Target, a MarR family DNA-binding transcriptional regulator from Actinomycetes: MTEPGTGGPADPLGAPSDAAAEDEAFDELVHAPLRLRTCALLDQAHDVRFAVLQEVLGVSASVLSKHVSALGRAGYVTVGKHWADQRTRTTVRLTPAGRRAYRAHVAALRAIVGEG

Starting binder, a nanobody: EVQLVESGGGLVQPGGSLRLSCAASGFTFGLLTAIHWVRRAPGKGEELVARIWIYSGITYYADSVKGRFTISADISKNTAYLQMNSLRVEDTAVYYCARVNYAGNDDDPGDPIVHWGQGTLVTVSS

Here is the predicted structure of the unmutated complex.
């Protein structure tokens, strides 16, 4: 069993090319179509209203909630409640770990589909 | 600086058509950018006529215009359009476009940054 924390540095003999170095890792949770699109939107912002994500993605609240919850359980997103103008707004944001996982996943996808 | 310029308004008879344009400069559209068309008729408040999410293409229309108006965008030209068909006298209004960017408001979570155009007058009269 791997010790807590990260393992040692990547094996130099097994290391991929410079284009794929250190930030390339395919992530099955992020790869689901709606979760991938959700992460792409969140990567462009500090946070985003849940209702805005629904509109941009064209999905119901229940469908989006399921996928946001899955990302939340993995520690990739947090859901914020913000009290303003006498109402509560729900927002979603990538955590630092989620942003790293998303960007590493995108790098892995580039390697799979070719450069460019 | 961000600028939005509407054009294509004018006088038209009932049943006629107009195509409004909203040309953006000083900014490109992003994944969290929407274009809204909003109208203000004499003596009335503002009405959201149509909205398009630029990259996803998801649209919304007010019930009063469904089936008659079509919103679209040309990302390469930084321009959004409102095709207005089967115009009625009650469509008379000043039409404004707005760029609404949900990615740019870190101080108020979830609040968008909105830029408005100057408006273009549409008059439907026989």
């Amino acid at each position: 069993m791997t010790e807590p924390g990260t393992g040692g540095p990547a094996d130099p003999l097994g290391a991929p090319s410079d284009a794929a170095a250190e930030d390339e890792a395919f992530d099955e949770l992020v790869h689901a179509p709606l979760r991938l699109r959700t992460c792409a939107l969140l990567d462009q912002a500090h946070d985003v209203r849940f209702a805005v994500l629904q509109e941009v993605l064209g999905v119901s609240a229940s469908v989006l909630s399921k996928h946001v919850s899955a990302l939340g359980r993995a520690g990739y997103v947090t859901v914020g409640k913000h009290w303003a103008d006498q109402r509560t707004r729900t927002t979603v944001r990538l955590t630092p770990a989620g942003r790293r996982a998303y960007r590493a996943h995108v790098a892995a996808l580039r390697a799979i589909v070719g450069e460019g | 600086e961000v600028q939005l310029v509407e054009s294509g308004g004018g006088l038209v008879q009932p049943g006629g058509s107009l195509r409004l344009s909203c040309a953006a400069s000083g900014f490109t559209f992003g994944l969290l950018t929407a274009i809204h068309w909003v109208r203000r008729a004499p003596g009335k408040g503002e009405e959201l006529v149509a909205r398009i999410w630029i990259y996803s293409g998801i649209t919304y229309y007010a019930d009063s215009v469904k089936g008659r108006f079509t919103i679209s965008a040309d990302i390469s030209k930084n321009t959004a359009y409102l095709q207005m068909n089967s115009l009625r006298v009650e469509d008379t209004a000043v039409y404004y476009c707005a760029r609404v960017n949900y990615a740019g408001n870190d101080d108020d979570p979830g609040d968008p940054i909105v830029h408005w155009g100057q408006g273009t007058l549409v008059t439907v009269s026989s």

The site combines a largely hydrophobic helical surface on the target (Leu41, Val52 and Val56, with Gln44 and Glu55 alongside) and a more polar region of loop and strands (His46, Asp47, Arg49, His82 and Arg89). The binder's CDR1 and CDR2 loops rest mainly on the helices, while CDR3 extends across the polar region. Residues are numbered sequentially along each chain, not by an antibody scheme. All structures and binding outcomes here are computed predictions, not measurements.

## Step 1: W53H and D106H

My budget covers only variants that improve binding. Does W53H with D106H qualify?

Prediction: It doesn't; modelled binding goes down, and the start remains the running best. In CDR2, His53 keeps tryptophan's hydrogen bond to target Glu55 but no longer reaches Val52. In CDR3, His106 adds a hydrogen bond to target His46. The smaller ring at 53 may cost more than that bond repays, though neither change is tested alone.

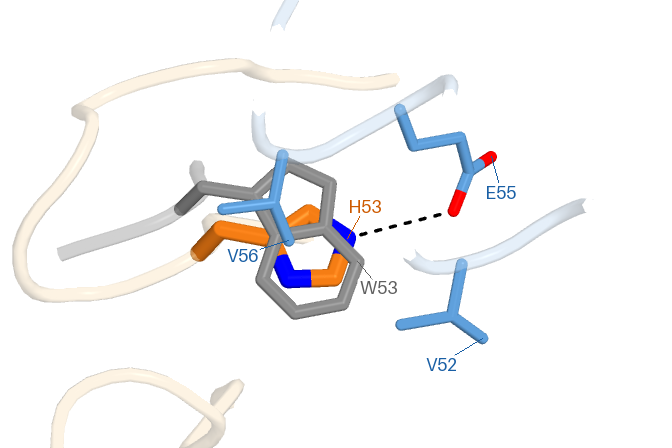
W53H beside target Val52, Glu55 and Val56, with the old side chain gray, the new one orange and the target's residues blue. The close-ups each come from a single predicted structure, whose polar contacts are dashed; a bond that most other predictions lack is treated as absent in the text.

## Step 2: S56Q and P109Y

Tell me plainly: does S56Q with P109Y help or harm binding?

Prediction: It is expected to help greatly, and this variant becomes the running best. Binder Gln56 lies against target Val56, replacing serine's hydrogen bond to that residue's backbone. In CDR3, Tyr109 keeps proline's contact with target His82 and adds a bond from its backbone to Arg89. The backbone of binder Asp108 also bonds to target His82. Replacing proline may let the loop fit the strands better, but the credit belongs to the pair.

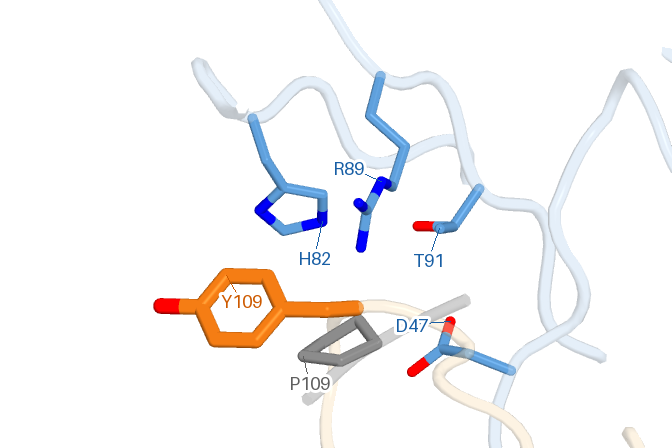
P109Y among target Asp47, His82, Arg89 and Thr91.

## Step 3: G104L

How does G104L alter the way the binder recognises the target?

Prediction: Modelled recognition worsens, so glycine stays. Neither residue makes a lasting target contact at this CDR3 position. Further along, however, binder Asp108 loses a salt bridge to target Arg93, and binder Tyr109 loses its backbone bond to target Arg89. Glycine may permit a loop shape that leucine disfavors.

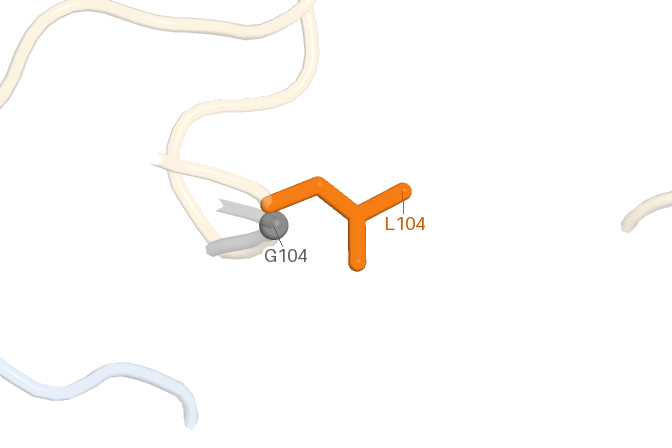
G104L, with no target residue close enough to be drawn.

## Step 4: Y109D

Briefly: Y109D and binding?

Prediction: It impairs computed binding, and Tyr109 is kept. Aspartate gives up the contact with target His82, and its backbone bonds to target Arg49 instead of Arg89. A new backbone bond between binder Gly104 and target Gln44 does not compensate, suggesting that the ring against the histidine matters.

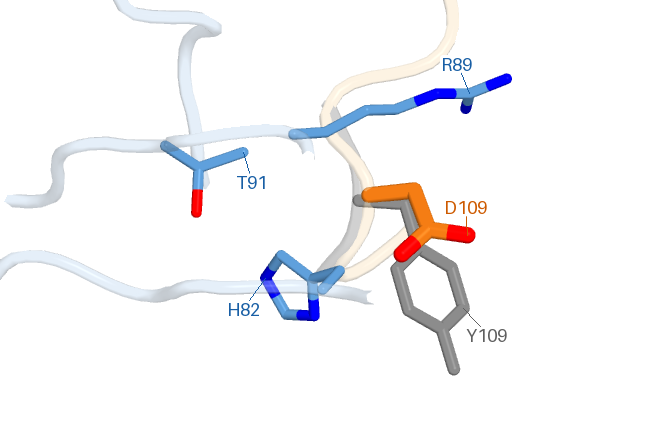
Y109D near target His82, Arg89 and Thr91.

## Step 5: D106K and Y109S

Is the variant with D106K and Y109S worth synthesizing if I want tighter binding?

Prediction: No, it is expected to bind far worse, and the running best stands. Binder Lys106 forms a salt bridge with target Asp47, where aspartate only grazed His46. But the small Ser109 has no stable hold on the target, and binder Asp108 loses its links to target His82 and Arg93. The new charge pair seems a poor trade for that grip on the strands.

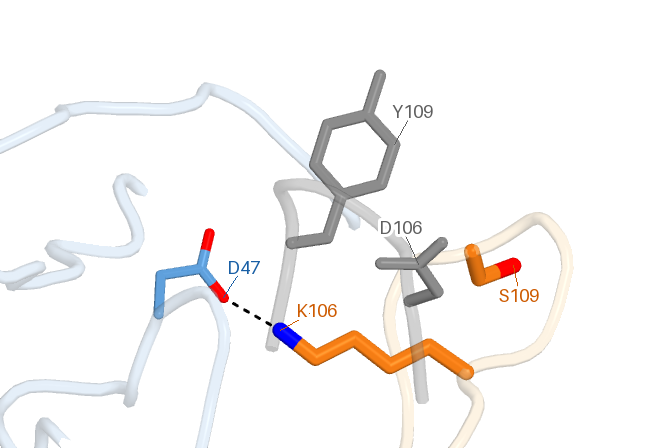
Y109S and D106K with target Asp47, the old binder laid onto the new pose.

## Step 6: L32K and Y109Q

I can afford only variants that bind better. Does L32K with Y109Q qualify?

Prediction: It doesn't; predicted binding falls steeply, and both changes are dropped. The variant cannot be placed reliably, so its contacts are unknown. In the running best, Leu32 of CDR1 nestles against target Leu41 and Val48, where a charged lysine would probably fit poorly. Glutamine also removes the ring that meets target His82. Either change could be responsible.

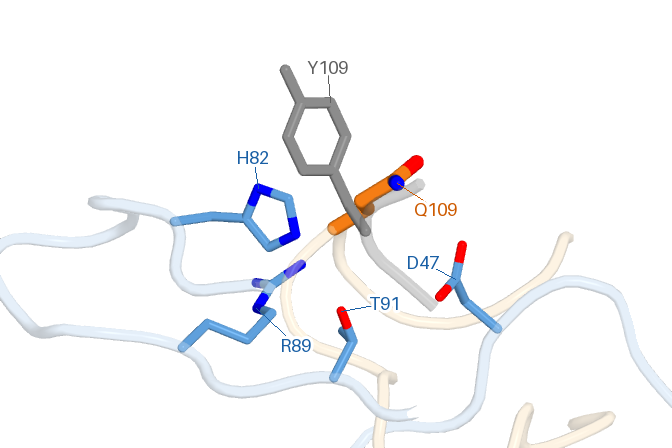
Y109Q laid onto the earlier design's pose, near target Asp47, His82, Arg89 and Thr91.

## Step 7: W53N and Y102D

In plain terms, do W53N and Y102D together help or harm?

Prediction: They harm modelled binding severely, and neither is kept. No dependable arrangement of the complex emerges. Binder Trp53 and Tyr102 both cover target Val52 in the running best, also touching Val56 and Arg49 respectively. Small polar or charged replacements plausibly strip away this hydrophobic cover.

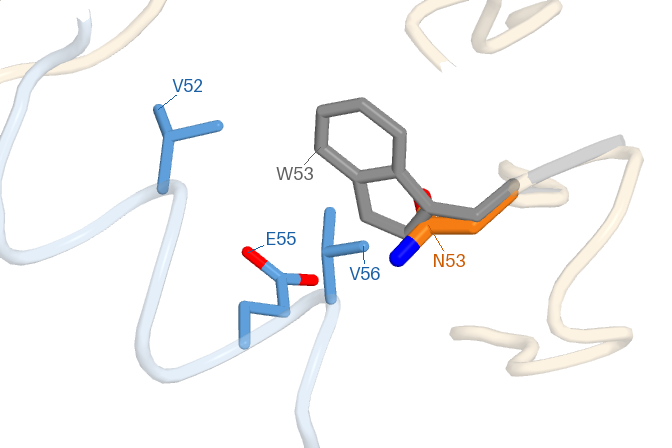
W53N laid onto the earlier design's pose, beside target Val52, Glu55 and Val56.

## Step 8: I58R

What does I58R do to recognition of the target?

Prediction: Computed recognition improves, and Arg58 joins the running best. Isoleucine at this CDR2 position simply touches target Val56. Arginine keeps that contact, reaches target Gly58 and hydrogen bonds to the backbone of Glu55 and Val56. Its long, positive side chain suits the carbonyls exposed near a helix end, which apparently outweighs the nearby positive charge of target Arg37.

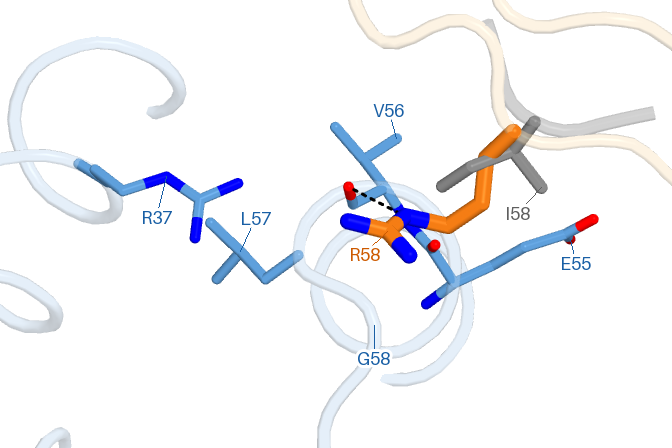
I58R with target Arg37, Glu55, Val56, Leu57 and Gly58.

## Step 9: G104L alongside Arg58

In short: G104L and binding, now that the binder carries Arg58?

Prediction: It again impairs predicted binding, so Gly104 remains. Glycine only brushes target Gln44 and Ala45, whereas leucine leans on Asp47 and makes backbone-to-backbone bonds with it and His46. Meanwhile, binder Ala103 leaves target Gln44, and binder Asp108 loses its salt bridge to target Arg93. The local gains seem to come at the expense of the rest of CDR3.

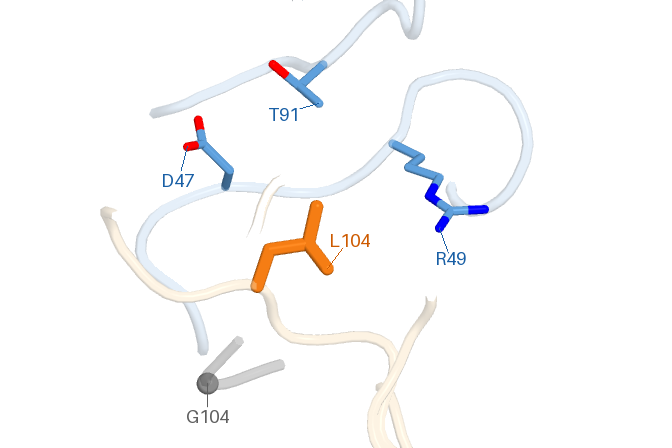
G104L near target Asp47, Arg49 and Thr91, the old binder laid onto the new pose.

## Step 10: Y102P

If tighter binding is my goal, is Y102P worth making?

Prediction: No, it is expected to bind much more weakly, and tyrosine stays. Binder Tyr102 rests on target Val52, while proline merely skims Val48, Arg49 and Val52. The binder shifts, and its Asp108 loses bonds to target His82 and Arg93. Both the missing aromatic ring and proline's constrained backbone may contribute.

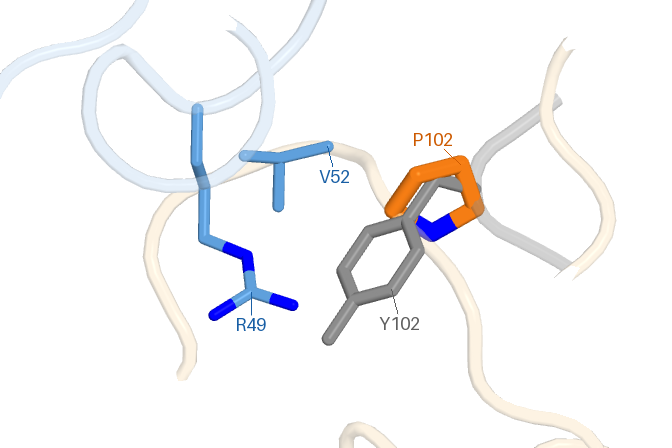
Y102P beside target Arg49 and Val52.

## Step 11: G30T and T33D

My funds stretch only to better binders. Does G30T with T33D qualify?

Prediction: It qualifies; modelled binding goes up, and both CDR1 changes enter the running best. Neither original residue holds a target contact. Thr30 now lightly touches target Gln44, Asp33 still has no regular partner, and binder Trp53 loses its hydrogen bond to target Glu55. These contacts do not explain the gain.

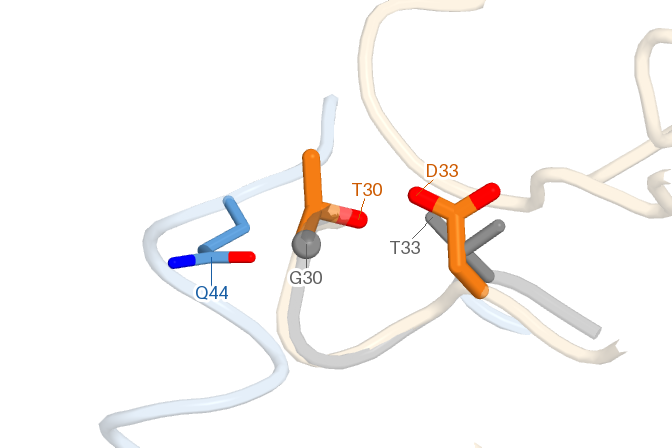
G30T and T33D with target Gln44.

## Step 12: D108K

Plainly, does D108K help or harm binding?

Prediction: Neither, really; computed binding is about the same, so Asp108 stays. Lysine removes a like-charge pairing with target Asp47 and lies against His82, but gives up the hydrogen bond to His46. These effects may cancel. The bond from the binder's backbone to target His82 survives with either side chain.

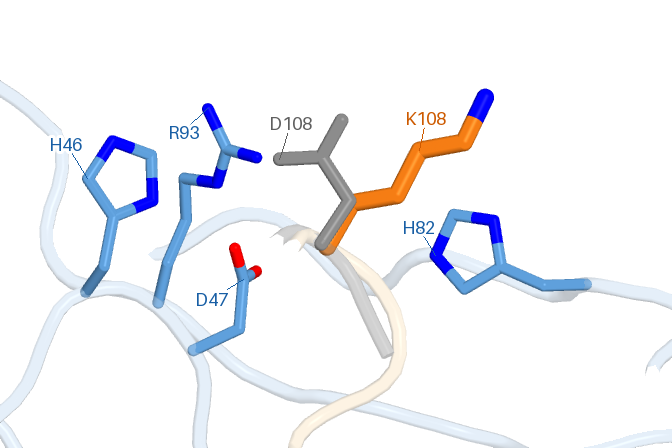
D108K among target His46, Asp47, His82 and Arg93.

## Step 13: T30G and L31P

How do T30G and L31P together affect recognition?

Prediction: Recognition is predicted to worsen, and the running best is unchanged. Binder Gly30 loses threonine's light touch on target Gln44. Binder Pro31 contacts target Leu41 and Gln44 instead of Ala40 and Gln44, and lacks leucine's backbone bond to that glutamine. Proline has no amide hydrogen to donate, which may matter here, but binder Asp108 also loses its bonds to target His46 and His82.

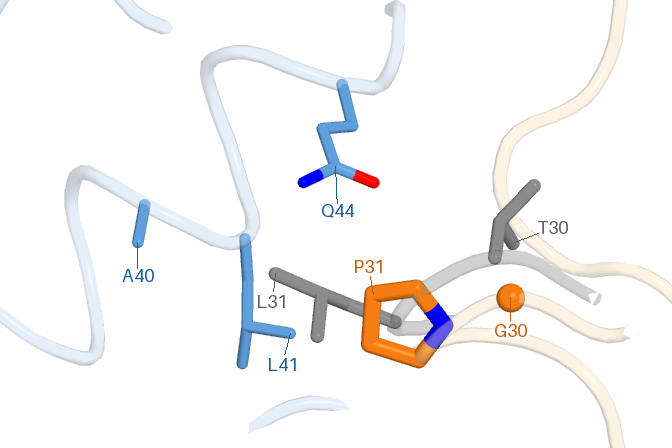
L31P and T30G beside target Ala40, Leu41 and Gln44.

## Step 14: R58K and Y109F

Briefly: what do R58K and Y109F do to binding?

Prediction: They greatly impair modelled binding, and neither is carried forward. Binder Arg58 bonds to the backbone of target Glu55, Val56 and Leu57, while lysine reaches only Glu55. Binder Phe109 keeps its contacts with target His82 and Arg89 but loses a backbone bond to Arg49, and neighboring Asp108 loses its hydrogen bonds. Lysine probably cannot match arginine's broad spread of donors, though the two changes are not separated.

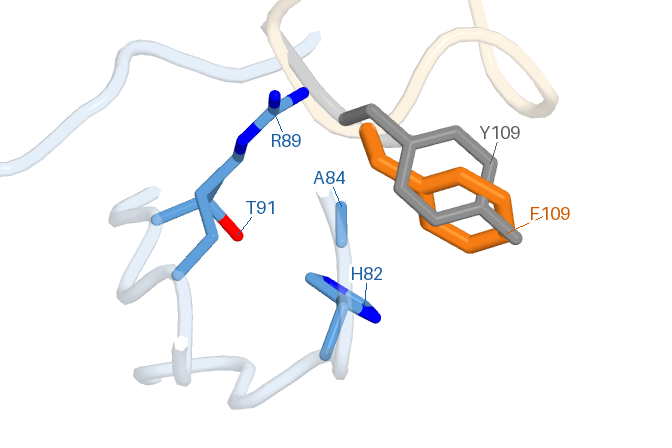
Y109F near target His82, Ala84, Arg89 and Thr91.

## Step 15: T30I and Y102V

Is T30I with Y102V worth synthesizing for tighter binding?

Prediction: No, expected binding is far worse, and the running best holds. Binder Ile30 sits more firmly on target Gln44 than threonine does, and binder Val102 still meets target Val52. Yet binder Asp108 loses its bonds to target His46 and His82. A short, branched valine may support CDR3 less well than tyrosine, although T30I could share the blame.

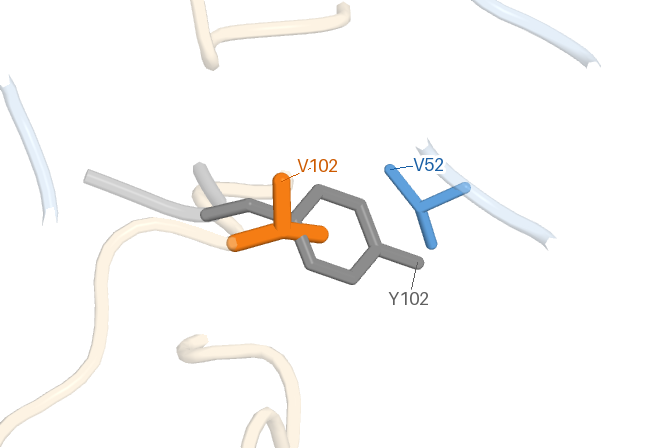
Y102V beside target Val52.

## Step 16: T30L and D108I

With a budget only for improved binding, should I include T30L with D108I?

Prediction: No; computed binding goes down, and both are set aside. Binder Leu30, like threonine, only grazes target Gln44. Binder Ile108 keeps the backbone bond to target His82 and rests against it, but loses the hydrogen bond to His46. Binder Tyr109 also loses its bond to target Arg89. Extra hydrophobic contact may be a poor substitute in this polar region, but neither change is isolated.

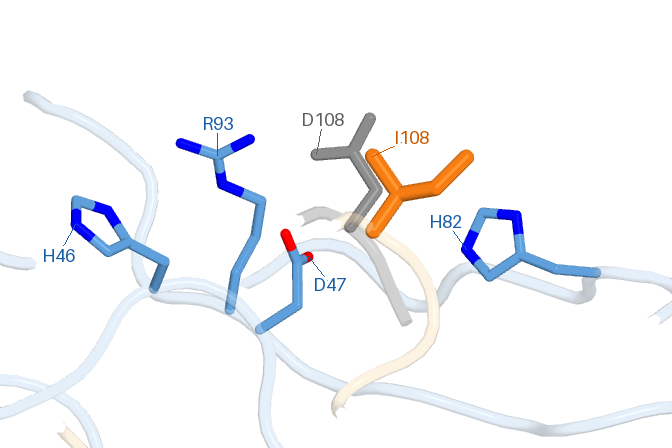
D108I among target His46, Asp47, His82 and Arg93.

## What this target wants

The best design overall carries G30T, T33D, S56Q, I58R and P109Y. It is predicted to bind far better than the start, with a confidently modelled interface.

Its sequence: EVQLVESGGGLVQPGGSLRLSCAASGFTFTLLDAIHWVRRAPGKGEELVARIWIYQGRTYYADSVKGRFTISADISKNTAYLQMNSLRVEDTAVYYCARVNYAGNDDDYGDPIVHWGQGTLVTVSS

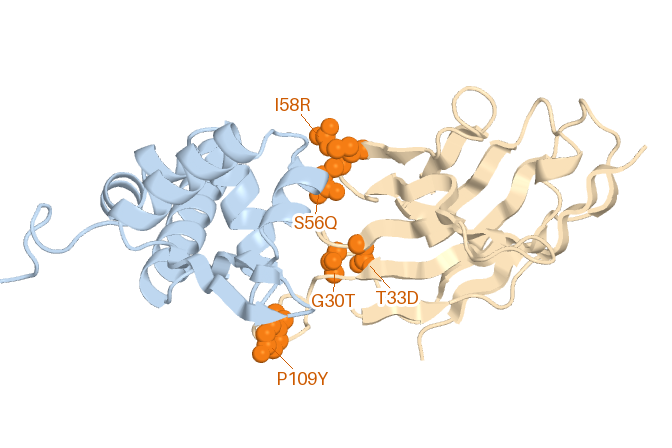
The whole final complex, with the target pale blue, the binder pale orange and side chains that differ from the start as orange spheres.

On the helical surface, the predictions favor substantial hydrophobic side chains: binder Leu31 against target Ala40 and Gln44, binder Leu32 against target Leu41 and Val48, and the binder's aromatic Trp53 and Tyr102 over target Val52. Beside them, binder Arg58 bonds to the target's backbone from Glu55 to Leu57, and its predicted benefit is the only one shown by a single change.

Across the polar region, they favor tyrosine at binder position 109 against target His82, a flexible glycine at 104, and backbone hydrogen bonds from positions 108 to 110. Position 108 tolerates either charge. Salt bridges from binder Arg51 to target Glu55, and from binder Asp111 to target Arg49 and Arg89, appear in both the starting and final designs, though no step tests them.

The predictions disfavor leucine at binder position 104, proline at 102 and aspartate at 109. Paired changes also caution against smaller polar residues at 53, lysine at 32 or 58, and proline at 31. A new local contact is best judged by what happens to the rest of the interface, especially the hold of CDR3 on the target's strands.